# Minibinder substitutions against a Rap1a immunity protein domain-containing protein

The target is a Rap1a immunity protein domain-containing protein from Gammaproteobacteria.

Target sequence: MLYVALSVGVSFQAVAAGMTNAEFLELDNSYKKFWIQGAMYALGHVAAAKSKETGKCVIDWYFGDKRAERNSLILASMEKYPSSYPSAIFIALTERECGTYHK

Starting binder sequence: SEGVYYHDFGAGVNSDKLVEVAEEFAKQGYKVYIALTKTRDEENDKDYLLVVIVVEKQDGSLHVSVIVVDASKPIDMDKVRRRMEAAVEVLVNQ

Computed backbone of the complex, before any changes:
């Protein structure tokens, strides 16, 4: 972070929408868990605003009886795409599982 | 508010300022979802507030980000605004 470099290179701040997957993976394990959990709550509600069925699918997929499995899948996906963002991973995995939000 | 979708999952936070900031972006045509939840880090005996922000562009593309806040502290509304601005910037430059 370079407060003094407002007119000079902003390479770390060019990732302003949040941290990369590589940066996320270095966080404390509890922080990673809370971050994923919070994001999945919100995505469930976004999906539900478009379709109750899709919303239920997202919630059941992550918050069902396989949460540890879903966390492992999410983290493994982030390891494969270290320059991407957590947002892209969460959206891709939930759309793969629950289909389009277009219904 | 139209275009703003707010959910408090037991955090007990006054929503007025969060909704006001989100309305700035809703007036620009985005949908803004804010989810609040409180969680406990048992190992460190510390409570956190999670401010989860989803911004949706008119074409349906989404960006999700999370602000982790010490639950004993007020939410920094300038940080919330910057996260929404950053989300919009990502969405428009995809």

Every structure and binding effect described here is computed, not measured.

## Trial 1: E56N

Problem: What happens when E56N replaces a glutamate on the binder's third strand with a shorter, neutral asparagine?

Solution: The variant ranks worse, so the starting design remains the incumbent. E56 forms a salt bridge with the target's K50, whereas N56 finds no lasting partner. Binder L62 picks up a contact with target I91, but this apparently cannot make up for the missing charge pair.

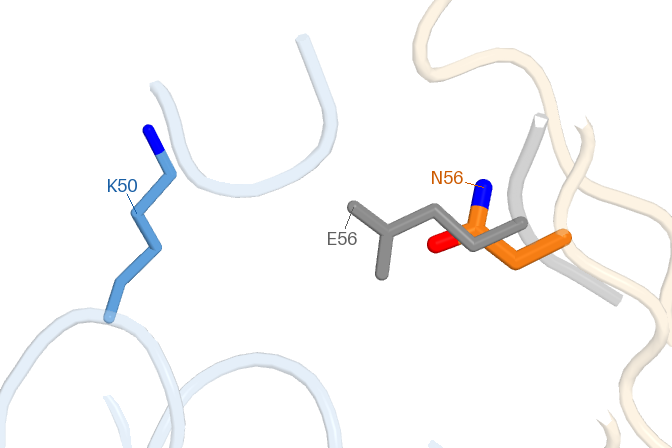
E56N beside target K50, with the old side chain in gray, the new one in orange and the target residue in blue. These views use one predicted model apiece and draw its polar contacts as dashes; the text follows the consensus of the predictions, so the two can differ.

## Trial 2: E56K

Problem: How does the binder fare when E56K reverses the charge at the same position?

Solution: This is a predicted loss. The salt bridge disappears, the pose shifts, and K56 hydrogen-bonds to the backbone of target H102, while binder L62 again reaches target I91. Both replacements remove the negative charge and both rank worse, which suggests that the target's K50 is best met by an acid.

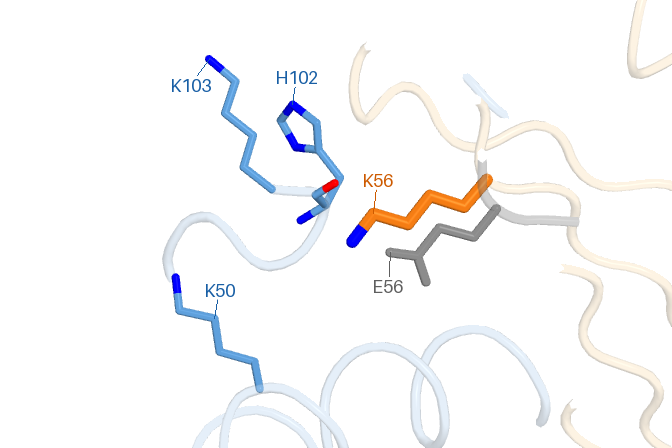
E56K with target residues K50, H102 and K103.

## Trial 3: V52H

Problem: What does V52H, a larger and more polar side chain on the third strand, do to the ranking?

Solution: It ranks far worse. V52 lies against G38 and A42 on a target helix. H52 keeps both contacts and adds a hydrogen bond to the G38 backbone, while binder T37 and L62 gain target Y41 and I91, respectively. These additions do not explain the loss, though a bulky, polar ring may be costly to bury so close to the helix.

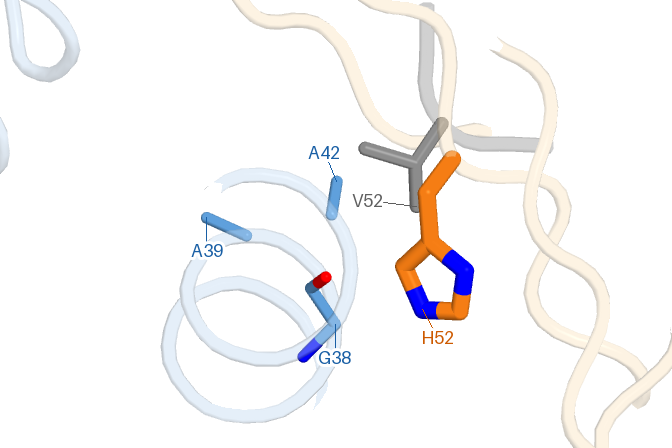
V52H with target residues G38, A39 and A42.

## Trial 4: L62S

Problem: On the fourth strand, L62S trades leucine for a small, polar serine. What follows?

Solution: A large predicted loss follows. L62 rests against the target's V46, a match of two hydrophobic side chains. S62 instead touches target H102 and hydrogen-bonds to it. A polar link to a loop seems a poor exchange for covering a nonpolar patch of helix.

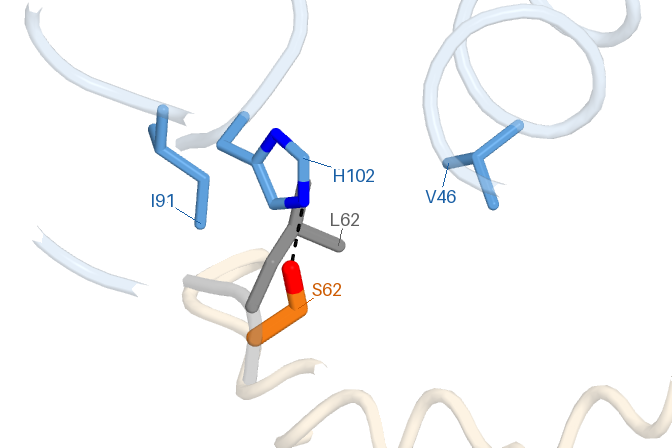
L62S with target residues V46, I91 and H102.

## Trial 5: V64Y

Problem: How does the fourth strand respond when V64Y installs a large aromatic ring?

Solution: The substitution is computed to be strongly unfavorable. V64 sits against target A39 and L43 and makes a backbone hydrogen bond to target S87. Y64 touches W35, A39 and S87 but loses L43 and the hydrogen bond. The pose shifts, bringing binder Y33 and T37 onto target H45 and Y41 while parting binder V66 from target A39. Tyrosine is probably too big to let the strand sit as before.

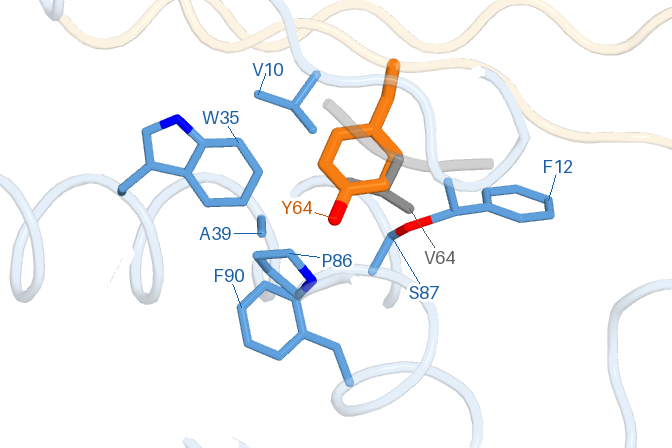
V64Y with nearby target residues, including W35, A39, S87 and F90.

## Trial 6: T39R and Y48F

Problem: T39R puts arginine on the second strand, and Y48F removes a hydroxyl on the third. What is their joint effect?

Solution: The pair ranks about level with the incumbent and is not kept. R39 retains threonine's contact with target F34 and adds hydrogen bonds to target Q37 and Y41. F48 meets target Y31 and F34 just as tyrosine does. A backbone hydrogen bond also appears between binder G60 and target K103. The new bonds may merely replace bonds to water.

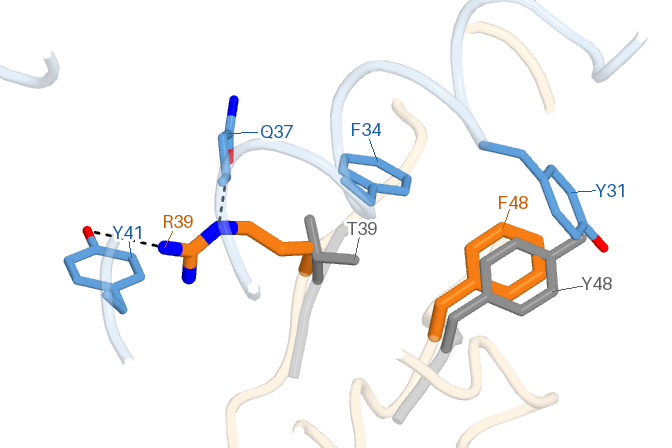
T39R and Y48F with target residues Y31, F34, Q37 and Y41.

## Trial 7: H63W and R83I

Problem: What comes of adding hydrophobic surface with H63W on the fourth strand and R83I on the second helix?

Solution: The result is computed to be neutral, and the incumbent stays. W63 keeps histidine's contact with target S87 and extends to Y85. I83 reaches target A16, where arginine has no stable contact. Binder Y5 and Y33 also engage target H45, and binder T37 meets target Y41. A broader interface does not automatically rank better.

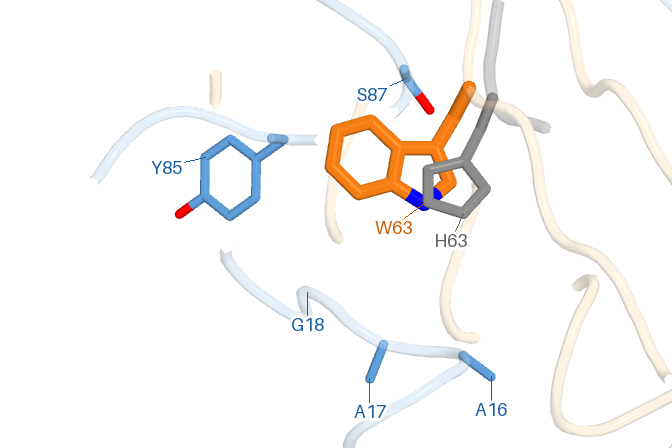
H63W with target residues A16, A17, G18, Y85 and S87.

## Trial 8: A86V

Problem: What does A86V, a modest enlargement on the second helix, change?

Solution: It brings a predicted gain, and this variant becomes the incumbent. A86 only grazes target A16, and V86 only grazes target G18. Valine might fill space at the edge of the interface a little better, but such faint contacts leave the gain unexplained.

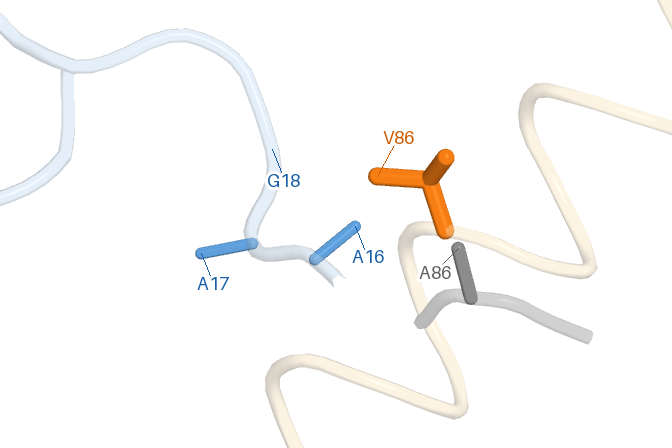
A86V with target residues A16, A17 and G18.

## Trial 9: L62A and E89K

Problem: L62A shortens a fourth-strand side chain while E89K reverses a charge on the second helix. How does the pair rank?

Solution: It ranks far worse. In the incumbent, L62 nestles among target V46, Y101 and H102, whereas A62 merely brushes S87, I91 and H102. Binder position 89 moves from target A16 to A17, and binder A35 gains target A42. The substitutions are not separated here, but the resemblance to L62S makes the missing leucine the likelier cause.

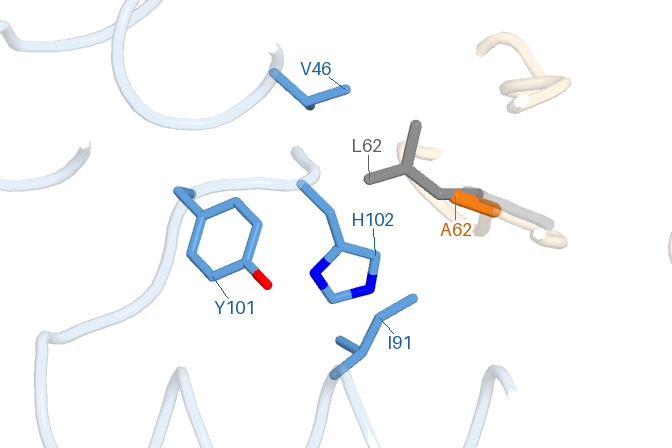
L62A with target residues V46, I91, Y101 and H102.

## Trial 10: G60T and V66L

Problem: What happens when G60T and V66L enlarge two residues of the fourth strand?

Solution: Together they give a large predicted loss. V66 contacts target W35 and A39 and makes a backbone hydrogen bond to W35. L66 still leans on W35 but loses both the bond and A39. Binder position 60 stays marginal, skimming target H102 and K103 as glycine and only H102 as threonine. Binder Y33 and A35 gain target H45 and A42. Leucine may unseat the strand, although losing glycine's flexibility could also matter.

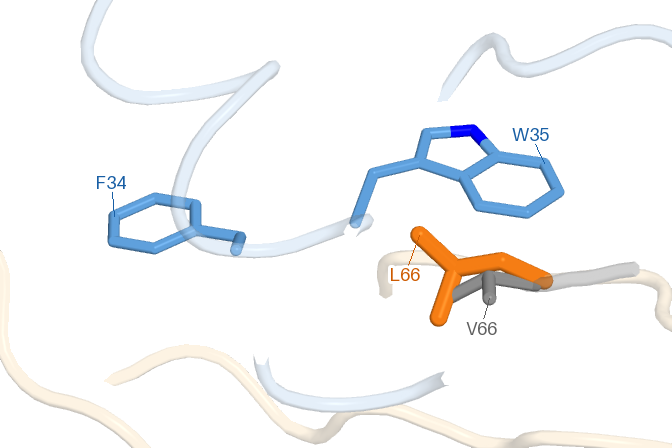
V66L with target residues F34 and W35, the old binder overlaid on the new pose.

## Trial 11: Y6V and V52G

Problem: Y6V shrinks a first-strand residue, and V52G removes a third-strand side chain. How does this variant compare?

Solution: It ranks far better and becomes the incumbent, carrying A86V with it. Y6 has no persistent target contact, and V6 just reaches target H45. G52 only lightly touches target G38 and A42, against which valine presses. Elsewhere, binder Y5 gains a backbone hydrogen bond to target H45, binder Y33 settles against that histidine, and binder A35 meets target Y41.

Removing the side chain at 52 may let the sheet approach the target helix, which would also fit the large loss with V52H. Neither substitution is tested alone, however, so the gain belongs to the pair.

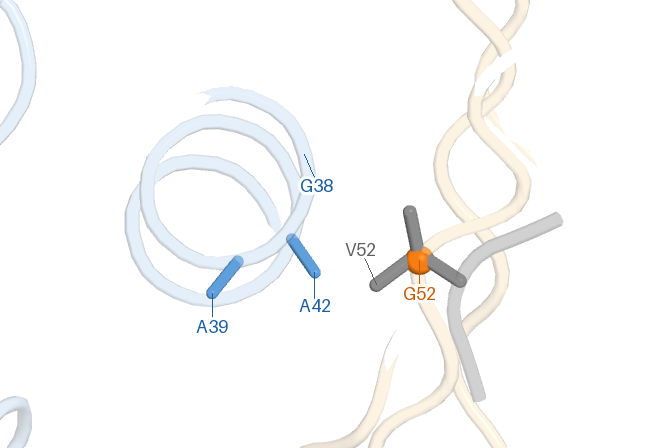
V52G with target residues G38, A39 and A42.

## Trial 12: I53L

Problem: Does it matter when I53L moves a side-chain branch on the third strand?

Solution: The ranking hardly moves, and I53 stays. Both isomers make only glancing contact with target A42, so the interface probably senses little of their difference in shape.

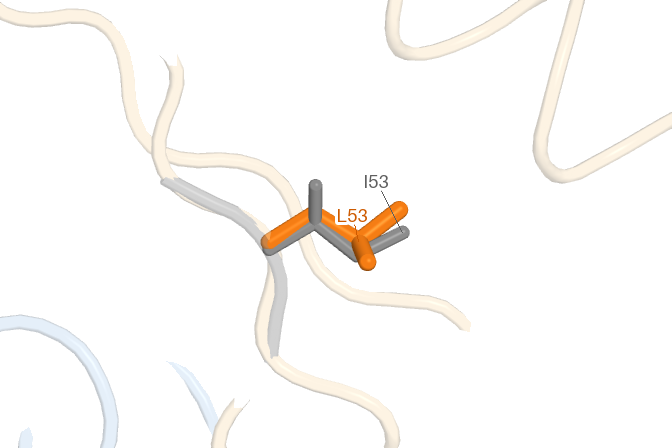
I53L, with no target residue near enough to be drawn.

## Trial 13: F9H and Y33F

Problem: What results from swapping two rings, with F9H in a loop and Y33F on the second strand?

Solution: Neither a gain nor a loss is predicted, and the incumbent stands. F9 touches target Y41 and H45, while H9 keeps only Y41. F33 preserves tyrosine's contacts with target H45 and V46, suggesting that they depend on the ring and not the hydroxyl.

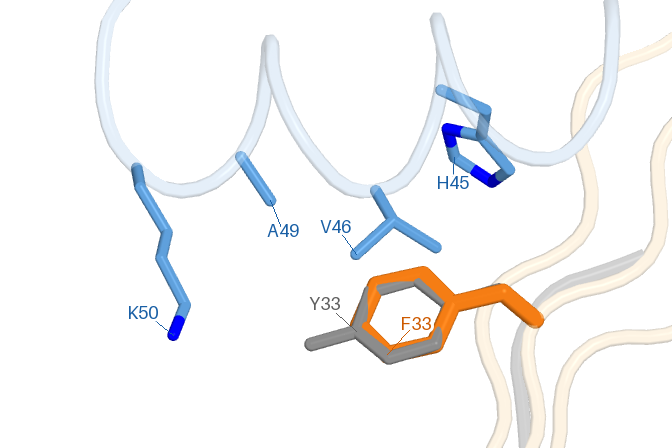
Y33F with target residues H45, V46, A49 and K50.

## Trial 14: E89H

Problem: How does E89H, which exchanges an acid for histidine on the second helix, affect the design?

Solution: It is computed to be neutral and is not adopted. The contact with target A16 becomes faint, and binder V90 loses target A17. These helix contacts appear to contribute little.

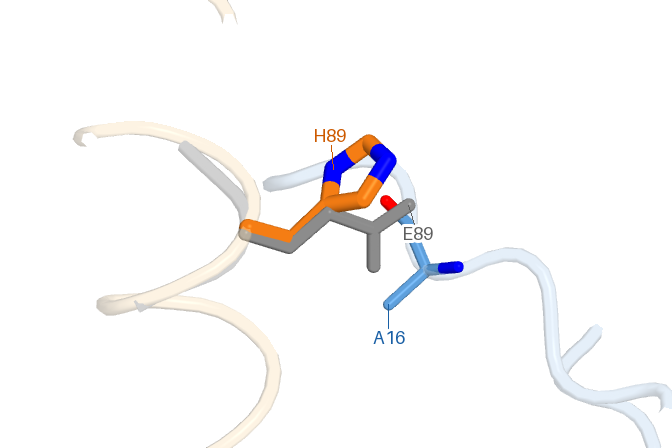
E89H beside target A16.

## Trial 15: I53Q and E89L

Problem: I53Q makes a third-strand position polar, and E89L makes a helix position hydrophobic. Where does the combination rank?

Solution: It ranks about the same, leaving the incumbent in place. Q53 skims target A42 as isoleucine does, while L89 gives up glutamate's contact with target A16. Binder H63, V68 and V90 lose target S87, F34 and Y85, respectively. Those contacts look dispensable, unless the two substitutions have offsetting effects.

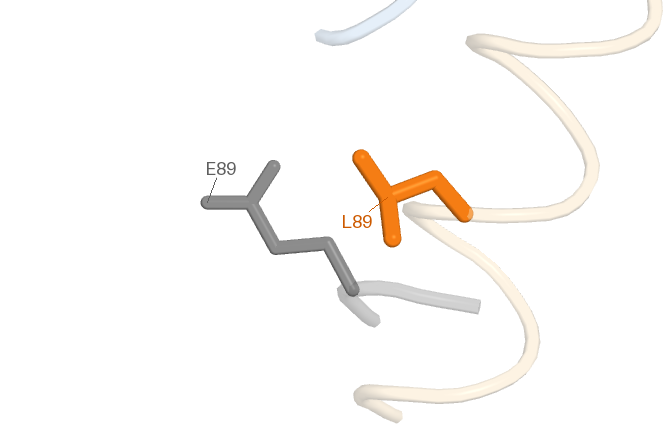
E89L, with the old binder overlaid on the new pose and no target residue near enough to be drawn.

## Trial 16: T39I

Problem: What is the effect of T39I, which makes a second-strand side chain fully nonpolar?

Solution: Essentially no change is predicted, so T39 remains. Isoleucine keeps the contact with target F34 but cannot form threonine's hydrogen bond to target Q37. Together with the T39R trial, this suggests that hydrogen bonding here has little influence.

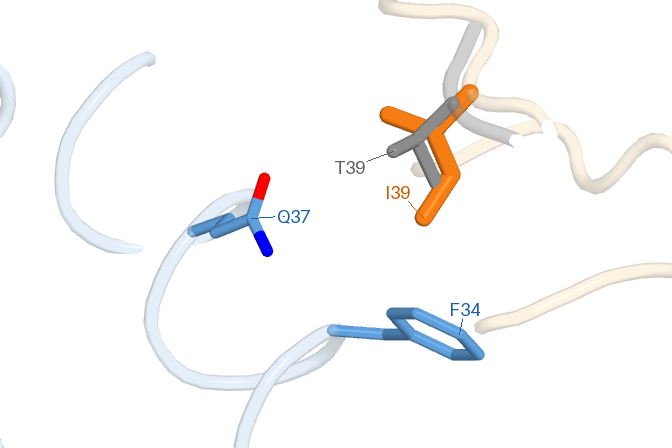
T39I with target residues F34 and Q37.

## Trial 17: F9V

Problem: What happens when F9V replaces the loop's aromatic ring with a small, branched side chain?

Solution: The variant roughly ties with the incumbent and is set aside. F9 lies against target Y41 and H45, whereas V9 holds no consistent contact. As the F9H trial also suggests, this loop can touch the target without adding much to predicted binding.

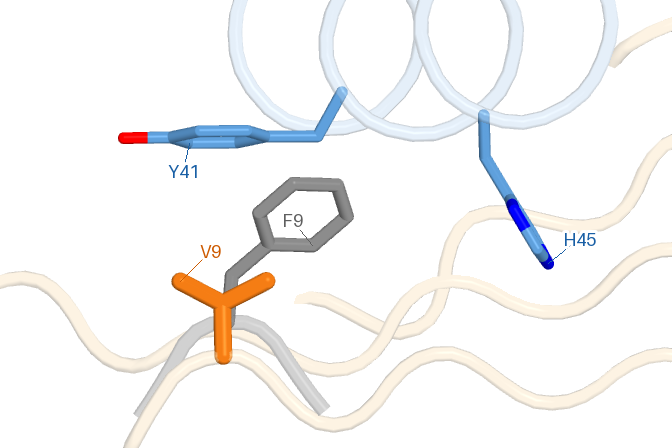
F9V with target residues Y41 and H45.

## The final design: Y6V, V52G and A86V

The best design is the incumbent from trial 11, combining Y6V, V52G and A86V. It ranks far better than the start, and its interface is predicted with confidence.

Final binder sequence: SEGVYVHDFGAGVNSDKLVEVAEEFAKQGYKVYIALTKTRDEENDKDYLLVGIVVEKQDGSLHVSVIVVDASKPIDMDKVRRRMEVAVEVLVNQ

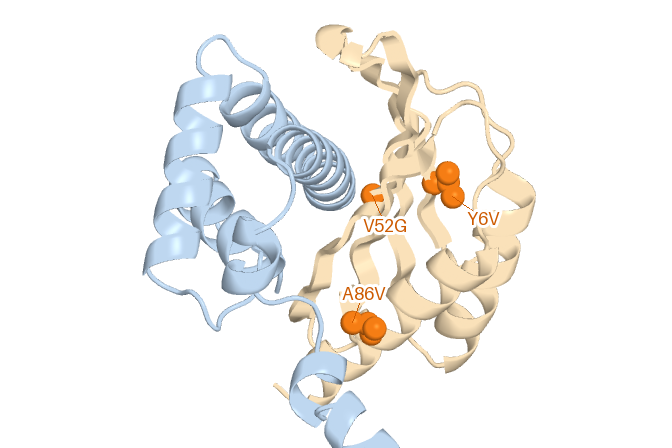
The final complex, with the target in pale blue, the binder in pale orange and side chains that differ from the start as orange spheres.

## What this target wants from a binder

The predictions favor a sheet lying closely along the target helix that bears W35, G38, A39, A42 and V46. The binder's third and fourth strands appear to carry the interface. They do best with an acid at 56 for target K50, a leucine-sized hydrophobic residue at 62 for target V46, and compact valines at 64 and 66, which make backbone hydrogen bonds to target S87 and W35. The evidence for V66 comes from a paired substitution.

Glycine at binder position 52, opposite target G38 and A42, is favored in combination with valine at 6. Valine is also preferred to alanine at 86, for unclear reasons. Binder positions 9, 39 and 53 tolerate varied chemistry.

The predictions argue against removing the acid at 56, shrinking 62, or placing bulky rings at 52 or 64. Extra contacts and hydrogen bonds are no reliable route to a predicted gain, and a close fit of sheet against helix seems to count for more.